Researcher: The target is prophage minor tail protein Z (GPZ) from Marinobacter.

Target sequence: MSDPTVRIDPASLRDTLNLLAAYRQGSQKALYRSINLGAKKGRKAAVDGMAQKANLTKKRIREKTSVYFTSLSGMSAKVVIKGGSTPLIHFGARQTKKGVTFKLWKDEGRERYRHSFIAKLGTGGTKGVYERDIGSPQYDGRTPLRAKSGPAVPVIYQKTPGLAQKAEETAAEAMLKELDRQVGLINRGLL

Starting minibinder: DDDDRDSEFYRESVRRQRRIFRRLARRADRRGFEDEFDAVLDADDDDFFDVFDELEEAVEEKLE

Here is the predicted structure of the unmutated complex.
């Protein structure tokens, strides 16, 4: 069949499709980049706040704080704070003649466990704060020992006043700021 | 983080994206797709990106 057909100019269609594709890519990037930057900034605010409250390094706090980033299809990201009790050795523990002193909270004084000692268990072991576990059924006058711990990172988060709200506000502010930056990039690409 | 279409962030994003799309619509050759472009311009916030997807698919199918 050779009847005439009405054709739309393929070059015009290609140009239109290219504009739509550029808009789509920019829009997708704006959303996921904004959400992910918000999550990063929220995590940083949480870690910084916990480090200001507790006498624990940011490294140890970060080990218990994870960020899960969004995909282009997901539109969500989250910060997860988890973990069990933190070994007391990490809270500025110091051996004295009268036991082990340590500092849990930066705004409080040092504390003492009079029956504890710092030791390495085994040749390649790490330092820990221990005391004799005299309540153990296996106790023979020397062993077993029990490790001493301070608060878990989730407990530090809960005990840091206003931190959850501050982290959420920091994340929200970062999300909107990044959105504006990304929209500006789309604008320049379409001009 | 706010993860759903009802979130304030999602609505702020759509508001900004509509403004950019309006500029795109003024530049684009809309012949043959005027109704599809208008559908995007008129879409509710909840539907905005879905309706945009329909426009893009329509143009892509015509190009084949």
């Amino acid at each position: 069949m050779s009847d005439p057909t009405v054709r739309i100019d393929p070059a015009s269609l290609r140009d239109t499709l290219n504009l739509l594709a550029a808009y789509r890519q920019g829009s997708q990037k704006a959303l996921y980049r904004s959400i992910n930057l918000g999550a990063k900034k929220g995590r940083k605010a949480a870690v910084d706040g916990m480090a200001q409250k507790a006498n624990l390094t940011k490294k140890r706090i970060r080990e218990k704080t994870s960020v899960y980033f969004t995909s282009l299809s997901g539109m969500s990201a989250k910060v997860v704070i988890k973990g069990g009790s933190t070994p007391l050795i990490h809270f500025g523990a110091r051996q004295t003649k009268k036991g082990v002193t340590f500092k849990l909270w930066k705004d409080e004084g040092r504390e003492r466990y009079r029956h504890s000692f710092i030791a390495k268990l085994g040749t390649g072991g790490t330092k820990g704060v221990y005391e004799r576990d005299i309540g153990s059924p296996q106790y023979d006058g020397r062993t077993p020992l029990r490790a001493k711990s301070g608060p878990a990172v989730p407990v530090i988060y809960q005990k840091t006043p206003g931190l959850a709200q501050k982290a959420e506000e920091t994340a929200a502010e970062a999300m909107l700021k990044e959105l504006d930056r990304q929209v500006g990039l789309i604008n320049r690409g379409l001009l | 983080d706010d993860d759903d279409r009802d979130s304030e962030f999602y609505r702020e994003s759509v508001r900004r994206q509509r403004r950019i799309f309006r500029r795109l619509a003024r530049r684009a050759d809309r012949r043959g797709f005027e109704d599809e472009f208008d559908a995007v311009l008129d879409a509710d916030d909840d539907d905005f990106f879905d309706v945009f997807d329909e426009l893009e698919e329509a143009v892509e199918e015509k190009l084949e």

Modeller: All structures and binding effects here are predictions from computer-generated interfaces, not measurements.

Researcher: What do Phe9→Tyr, Ile20→Phe, Arg23→Tyr and Phe52→Val together do to the minibinder's binding?

Modeller: They greatly weaken predicted binding, leaving no reliable pose. In the starting design, binder Phe9 lies against a largely greasy target patch including Ile35, Met175 and Leu179, while Ile20 and Phe52 touch target Tyr23 and binder Arg23 hydrogen-bonds to target Asn187. No single substitution can be blamed. The starting design remains the parent sequence.

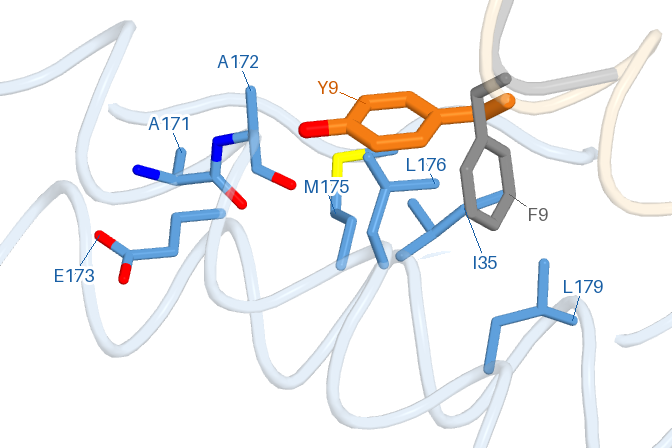
Phe9→Tyr overlaid on the parent's pose near target Ile35, Met175 and Leu179, with the old side chain gray, the new orange and target residues blue. Only one of the repeated predictions is pictured each time, with dashes for its possible hydrogen bonds; only those that persist from model to model count as bonds in the text.

Researcher: Might the Ile20→Val mutant be expected to bind more poorly?

Modeller: No, it is predicted to bind better, and becomes the parent sequence. In the binder's second helix, isoleucine touches target Tyr23, Val183 and Asn187, whereas valine keeps only Tyr23. The smaller branched side chain may settle more easily, but the contacts don't explain the gain.

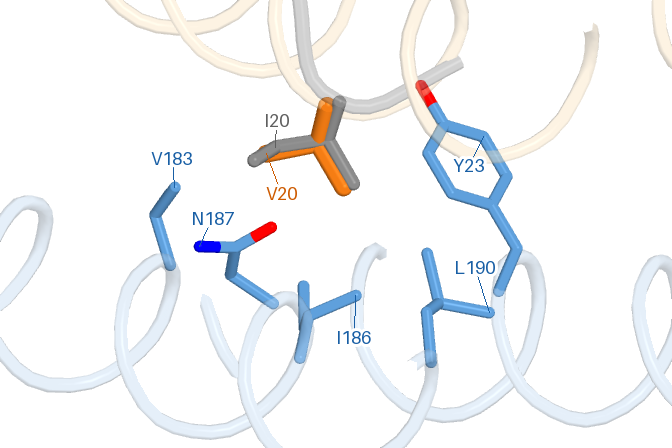
Ile20→Val beside target Tyr23, Val183 and Asn187.

Researcher: Would I regret ordering Arg27→Val, Ala28→Arg, Phe33→Ala and Phe49→Tyr together?

Modeller: Probably; predicted binding gets far worse, with no dependable placement. In the parent, Arg27 hydrogen-bonds to the backbone of target Leu190 and loop residue Phe33 touches target Leu13; the other two positions only graze the target. Valine cannot make that side-chain bond and alanine offers little surface, but their effects are inseparable here.

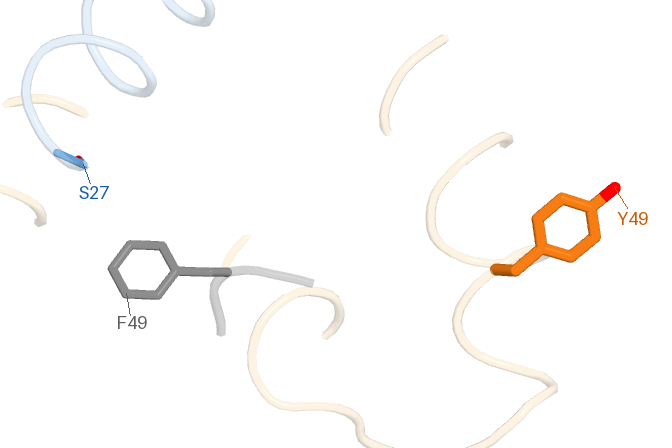
Phe49→Tyr overlaid on the parent's pose near target Ser27.

Researcher: What does Phe9→Arg do to binding?

Modeller: It sharply weakens predicted binding, and the model cannot settle on a pose. Phe9, in the binder's second helix, nestles among target Leu31, Ile35, Met175, Leu176 and Leu179. Burying a charge among those nonpolar side chains is probably costly.

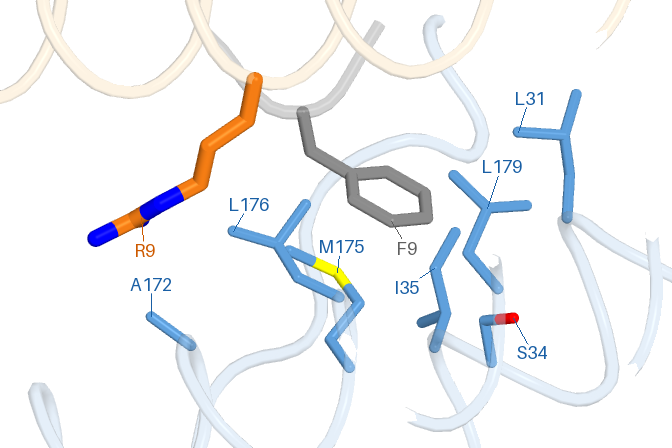
Phe9→Arg among target Leu31, Ile35, Met175 and Leu179.

Researcher: Might Arg27→Leu, Arg31→Leu, Phe52→Val and Glu56→Leu give poorer binding?

Modeller: Yes, far poorer binding is expected, and the placement is uncertain. Leucines can reproduce neither Arg27's hydrogen bond nor Glu56's salt bridge to target Arg24, and valine has less reach than Phe52, which touches target Leu20, Tyr23 and Arg24. Any of these might matter.

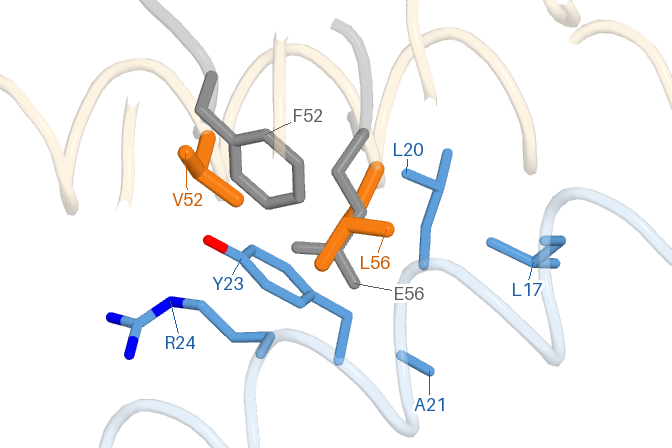
Glu56→Leu and Phe52→Val near target Leu20, Tyr23 and Arg24.

Researcher: Is Leu24→Phe something I'd regret ordering?

Modeller: Probably; predicted binding falls steeply, and no trustworthy pose emerges. Binder Leu24 fits among target Leu19, Leu20, Tyr23 and Leu190. Phenylalanine is hydrophobic too, so the likely trouble is a ring too bulky for that space.

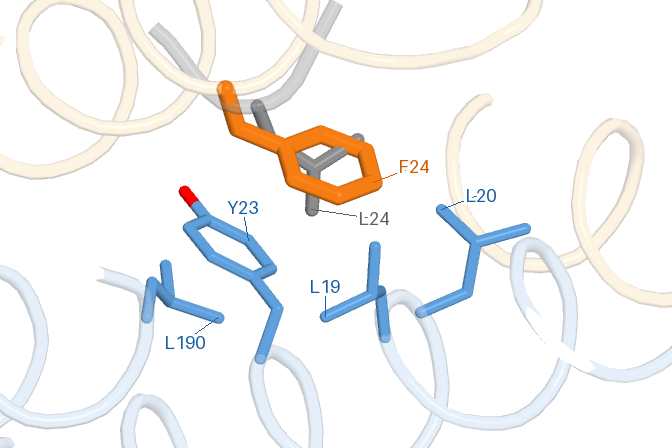
Leu24→Phe among target Leu19, Leu20, Tyr23 and Leu190.

Researcher: What happens to binding with Phe48→Leu?

Modeller: It is predicted to weaken greatly. Both side chains, in the binder's fourth helix, only brush target Tyr23, so the contacts offer no explanation. The ring may support the binder's own fold.

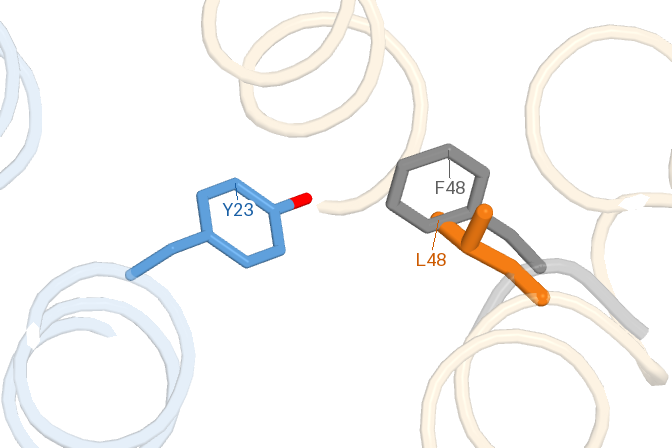
Phe48→Leu near target Tyr23.

Researcher: Should Val20→Ala bind more poorly?

Modeller: Yes, poorer binding is expected. Valine rests against target Tyr23, while alanine merely skims it and its neighbours. Elsewhere, binder Arg23 loses its hydrogen bond to target Asn187, and Phe9 and Arg16 lose some packing. A methyl group seems too small to seat this helix.

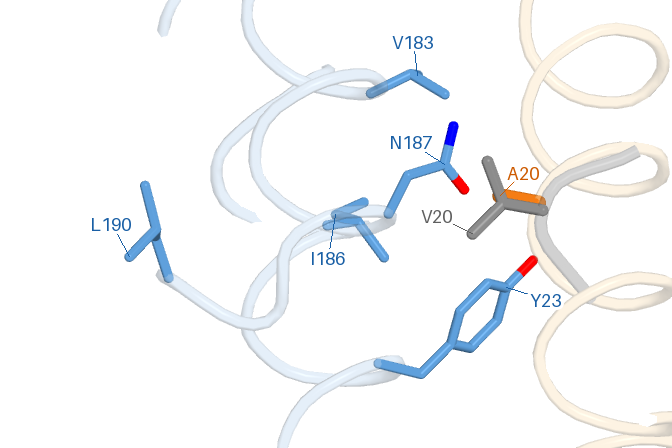
Val20→Ala beside target Tyr23, Val183, Ile186 and Asn187.

Researcher: Would I regret ordering Glu60→Arg?

Modeller: No, it improves predicted binding and joins the parent sequence. Either side chain touches target Leu17 from the fourth helix. Binder Phe37 gains contact with target Leu20, and Phe49 with target Arg24 and Ser27, although Glu56 loses its salt bridge. A small shift in seating may be responsible, rather than any new charge pair.

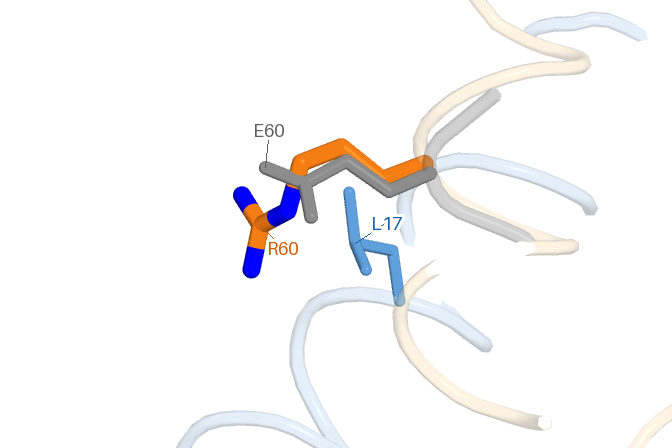
Glu60→Arg beside target Leu17.

Researcher: What do Ser13→Phe, Gln17→Phe, Val20→Ile and Phe52→Tyr do to binding?

Modeller: They strengthen predicted binding, and all enter the parent sequence. Binder Phe13 reaches beyond target Leu179 to Ser27 and Leu31. Phe17 gives up glutamine's hydrogen bond to target Ser27 but spreads across target Tyr23, Gly26, Ala30, Val183 and Ile186. The restored Ile20 touches target Tyr23, Val183 and Ile186, and Tyr52 adds a hydrogen bond to the backbone of target Leu20. Fuller coverage of this nonpolar surface plausibly helps, though the credit belongs to the set.

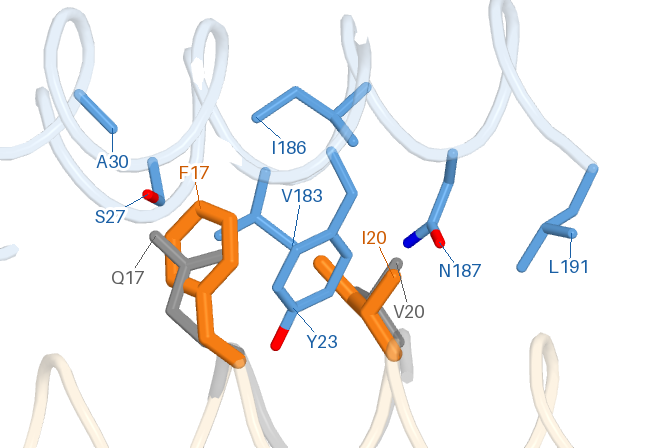
Gln17→Phe and Val20→Ile near target Tyr23, Ser27, Ala30, Val183 and Ile186.

Researcher: Might Ile20→Tyr, Asp53→Thr, Glu56→Ala and Lys62→Arg bind more poorly?

Modeller: Yes, much poorer binding is expected. Binder Tyr20 trades target Val183 for Leu190, Thr53 loses aspartate's salt bridge to target Arg24, and Ala56 hardly reaches target Leu20. Arg62 still touches target Leu13. Crowding at position 20 and the lost contacts are all possible causes.

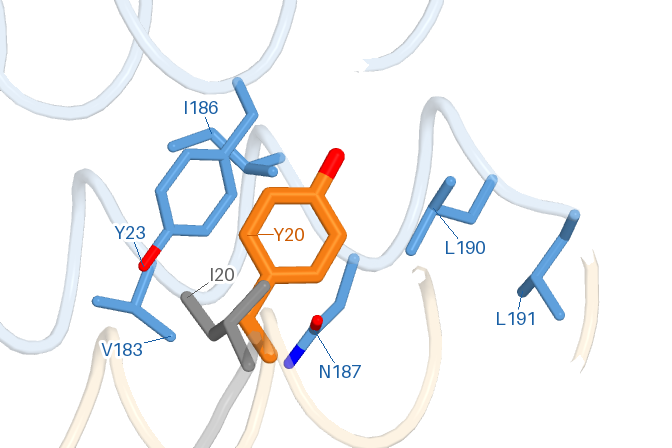
Ile20→Tyr near target Tyr23, Val183, Ile186 and Leu190.

Researcher: Is a mutant with Asp4→Val, Ile20→Trp, Phe49→Gln and Tyr52→Phe one I'd regret ordering?

Modeller: Probably; predicted binding gets far worse. Binder position 4 lets go of target Met75, position 49 leaves target Arg24 and Ser27, and position 52 loses its hydrogen bond. Trp20 reaches target Gly26 and Leu190 but misses Val183. An aromatic at 20 again accompanies a large drop, though never as the only substitution.

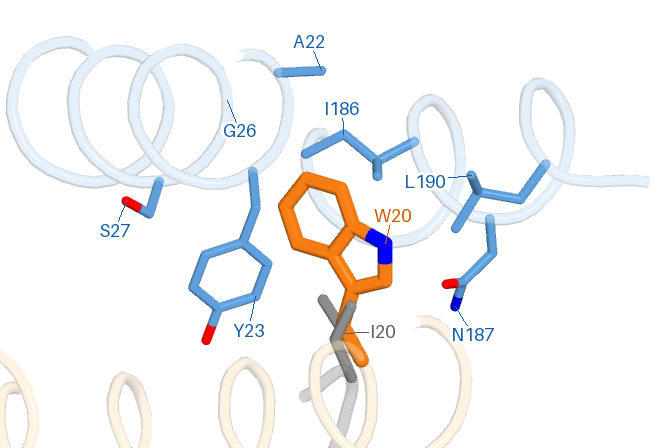
Ile20→Trp near target Tyr23, Gly26, Ile186 and Leu190.

Researcher: What does Phe21→Tyr do to binding?

Modeller: Nothing notable; predicted binding holds steady, and the parent keeps phenylalanine. Either ring lies against target Tyr23, so the added hydroxyl appears to be tolerated without contributing.

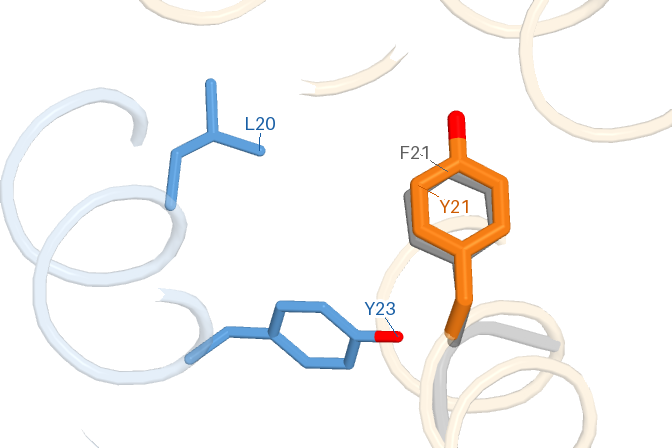
Phe21→Tyr near target Leu20 and Tyr23.

Researcher: Might Asp29→Glu, Leu55→Phe, Lys62→Gln and Leu63→Phe give poorer binding?

Modeller: Yes, far poorer binding is expected, with no convincing pose. In the parent, Asp29 hydrogen-bonds to target Ser12 and Thr16, Leu55 touches target Leu20, and Lys62 and Leu63 meet target Leu13. The larger rings could crowd the fourth helix's contact face, but that is untested individually.

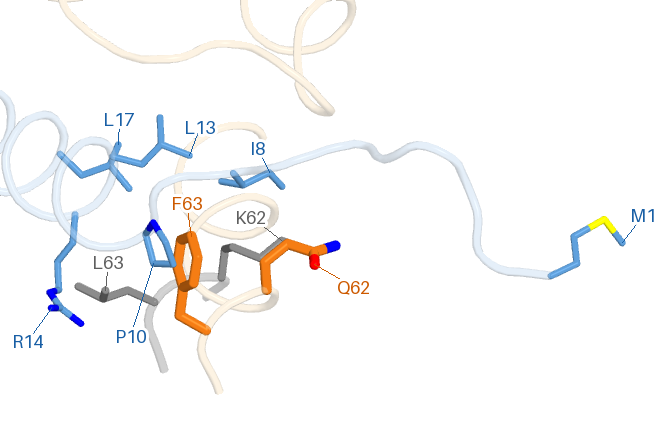
Leu63→Phe and Lys62→Gln near target Leu13, Arg14 and Leu17.

Researcher: Would I regret ordering Phe49→Leu?

Modeller: Not really; predicted binding is about the same, so the parent stands. Leucine keeps the contact with target Arg24 and drops Ser27, suggesting a ring is unnecessary here.

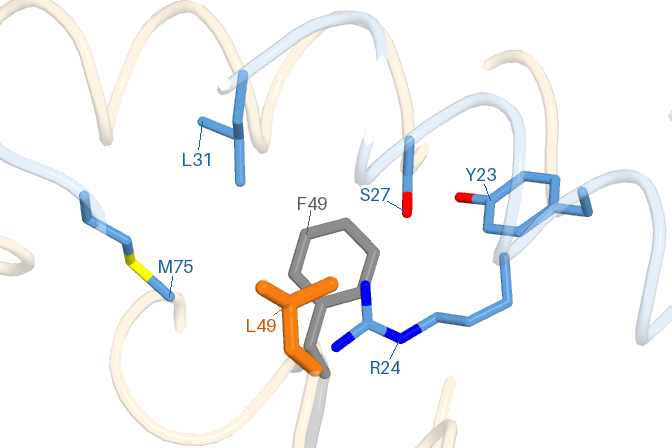
Phe49→Leu near target Arg24 and Ser27.

Researcher: What does Phe9→Ile do to binding?

Modeller: It greatly weakens predicted binding. Of the ring's target partners, Leu31, Ser34, Met175, Leu176 and Leu179, isoleucine retains only Met175, and binder Phe13 and Phe17 shift their contacts. With the arginine result, this suggests the site needs a broad ring as well as nonpolar character.

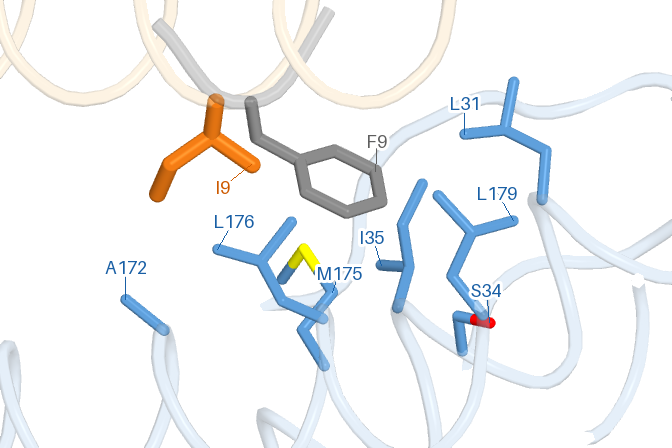
Phe9→Ile among target Leu31, Ser34, Met175, Leu176 and Leu179.

Researcher: Might the Asp29→Gly mutant bind more poorly?

Modeller: No, predicted binding is similar, and the parent is unchanged. This loop position loses its hydrogen bonds to target Ser12 and Thr16. They may add little, perhaps because water can satisfy the same groups.

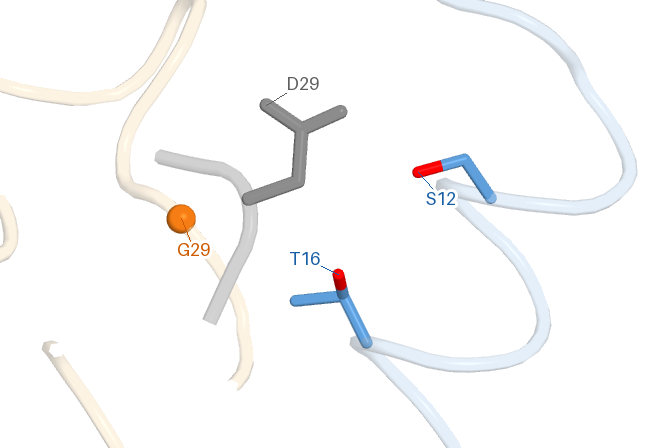
Asp29→Gly near target Ser12 and Thr16.

Researcher: Is Arg27→Tyr something I'd regret ordering?

Modeller: Not really; predicted binding barely changes, and arginine stays. Arg27 now touches only target Leu191, at the chain's end, and tyrosine makes no lasting contact. That interaction looks dispensable.

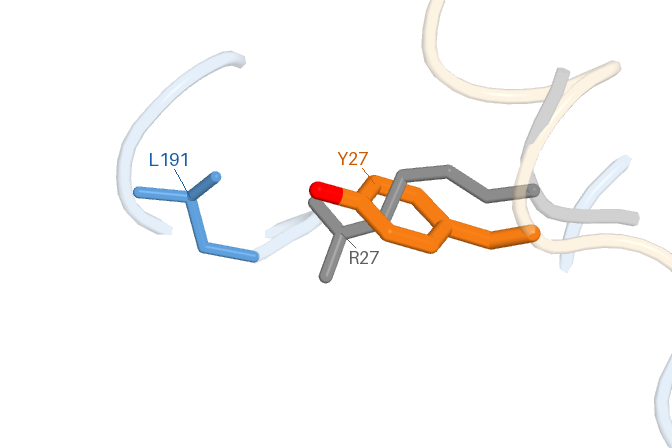
Arg27→Tyr near target Leu191.

Researcher: Which design is best overall?

Modeller: The one carrying Ser13→Phe, Gln17→Phe, Phe52→Tyr and Glu60→Arg, with position 20 back at isoleucine. It is predicted to bind far better than the start, with a confidently modelled interface.

Final sequence: DDDDRDSEFYREFVRRFRRIFRRLARRADRRGFEDEFDAVLDADDDDFFDVYDELEEAVREKLE

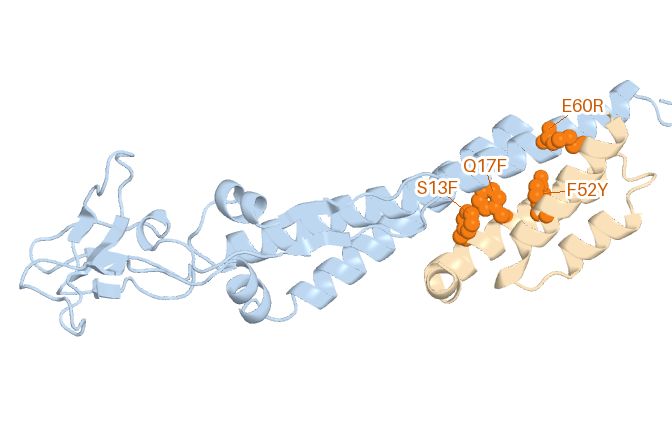
The final complex, with the target pale blue, the binder pale orange and side chains differing from the start as orange spheres.

Researcher: What does this target want from a binder?

Modeller: The predictions favor two helices covering its largely nonpolar surface. On the second helix, they favor phenylalanine at 9 against target Met175 and Leu179, a medium branched side chain at 20 against target Tyr23, and leucine at 24. Phenylalanines at 13 and 17 are favored as part of a set with Ile20 and Tyr52. On the fourth helix, they favor Phe48 and Arg60, with Tyr52 hydrogen-bonding to the backbone of target Leu20 and Asp53 pairing with target Arg24, though those bonds are never tested alone. Binder positions 21, 27, 29 and 49 tolerate the single substitutions tried.

The predictions argue against a charged or smaller side chain at 9, alanine at 20, phenylalanine at 24 and leucine at 48, and, less certainly, against aromatics at 20.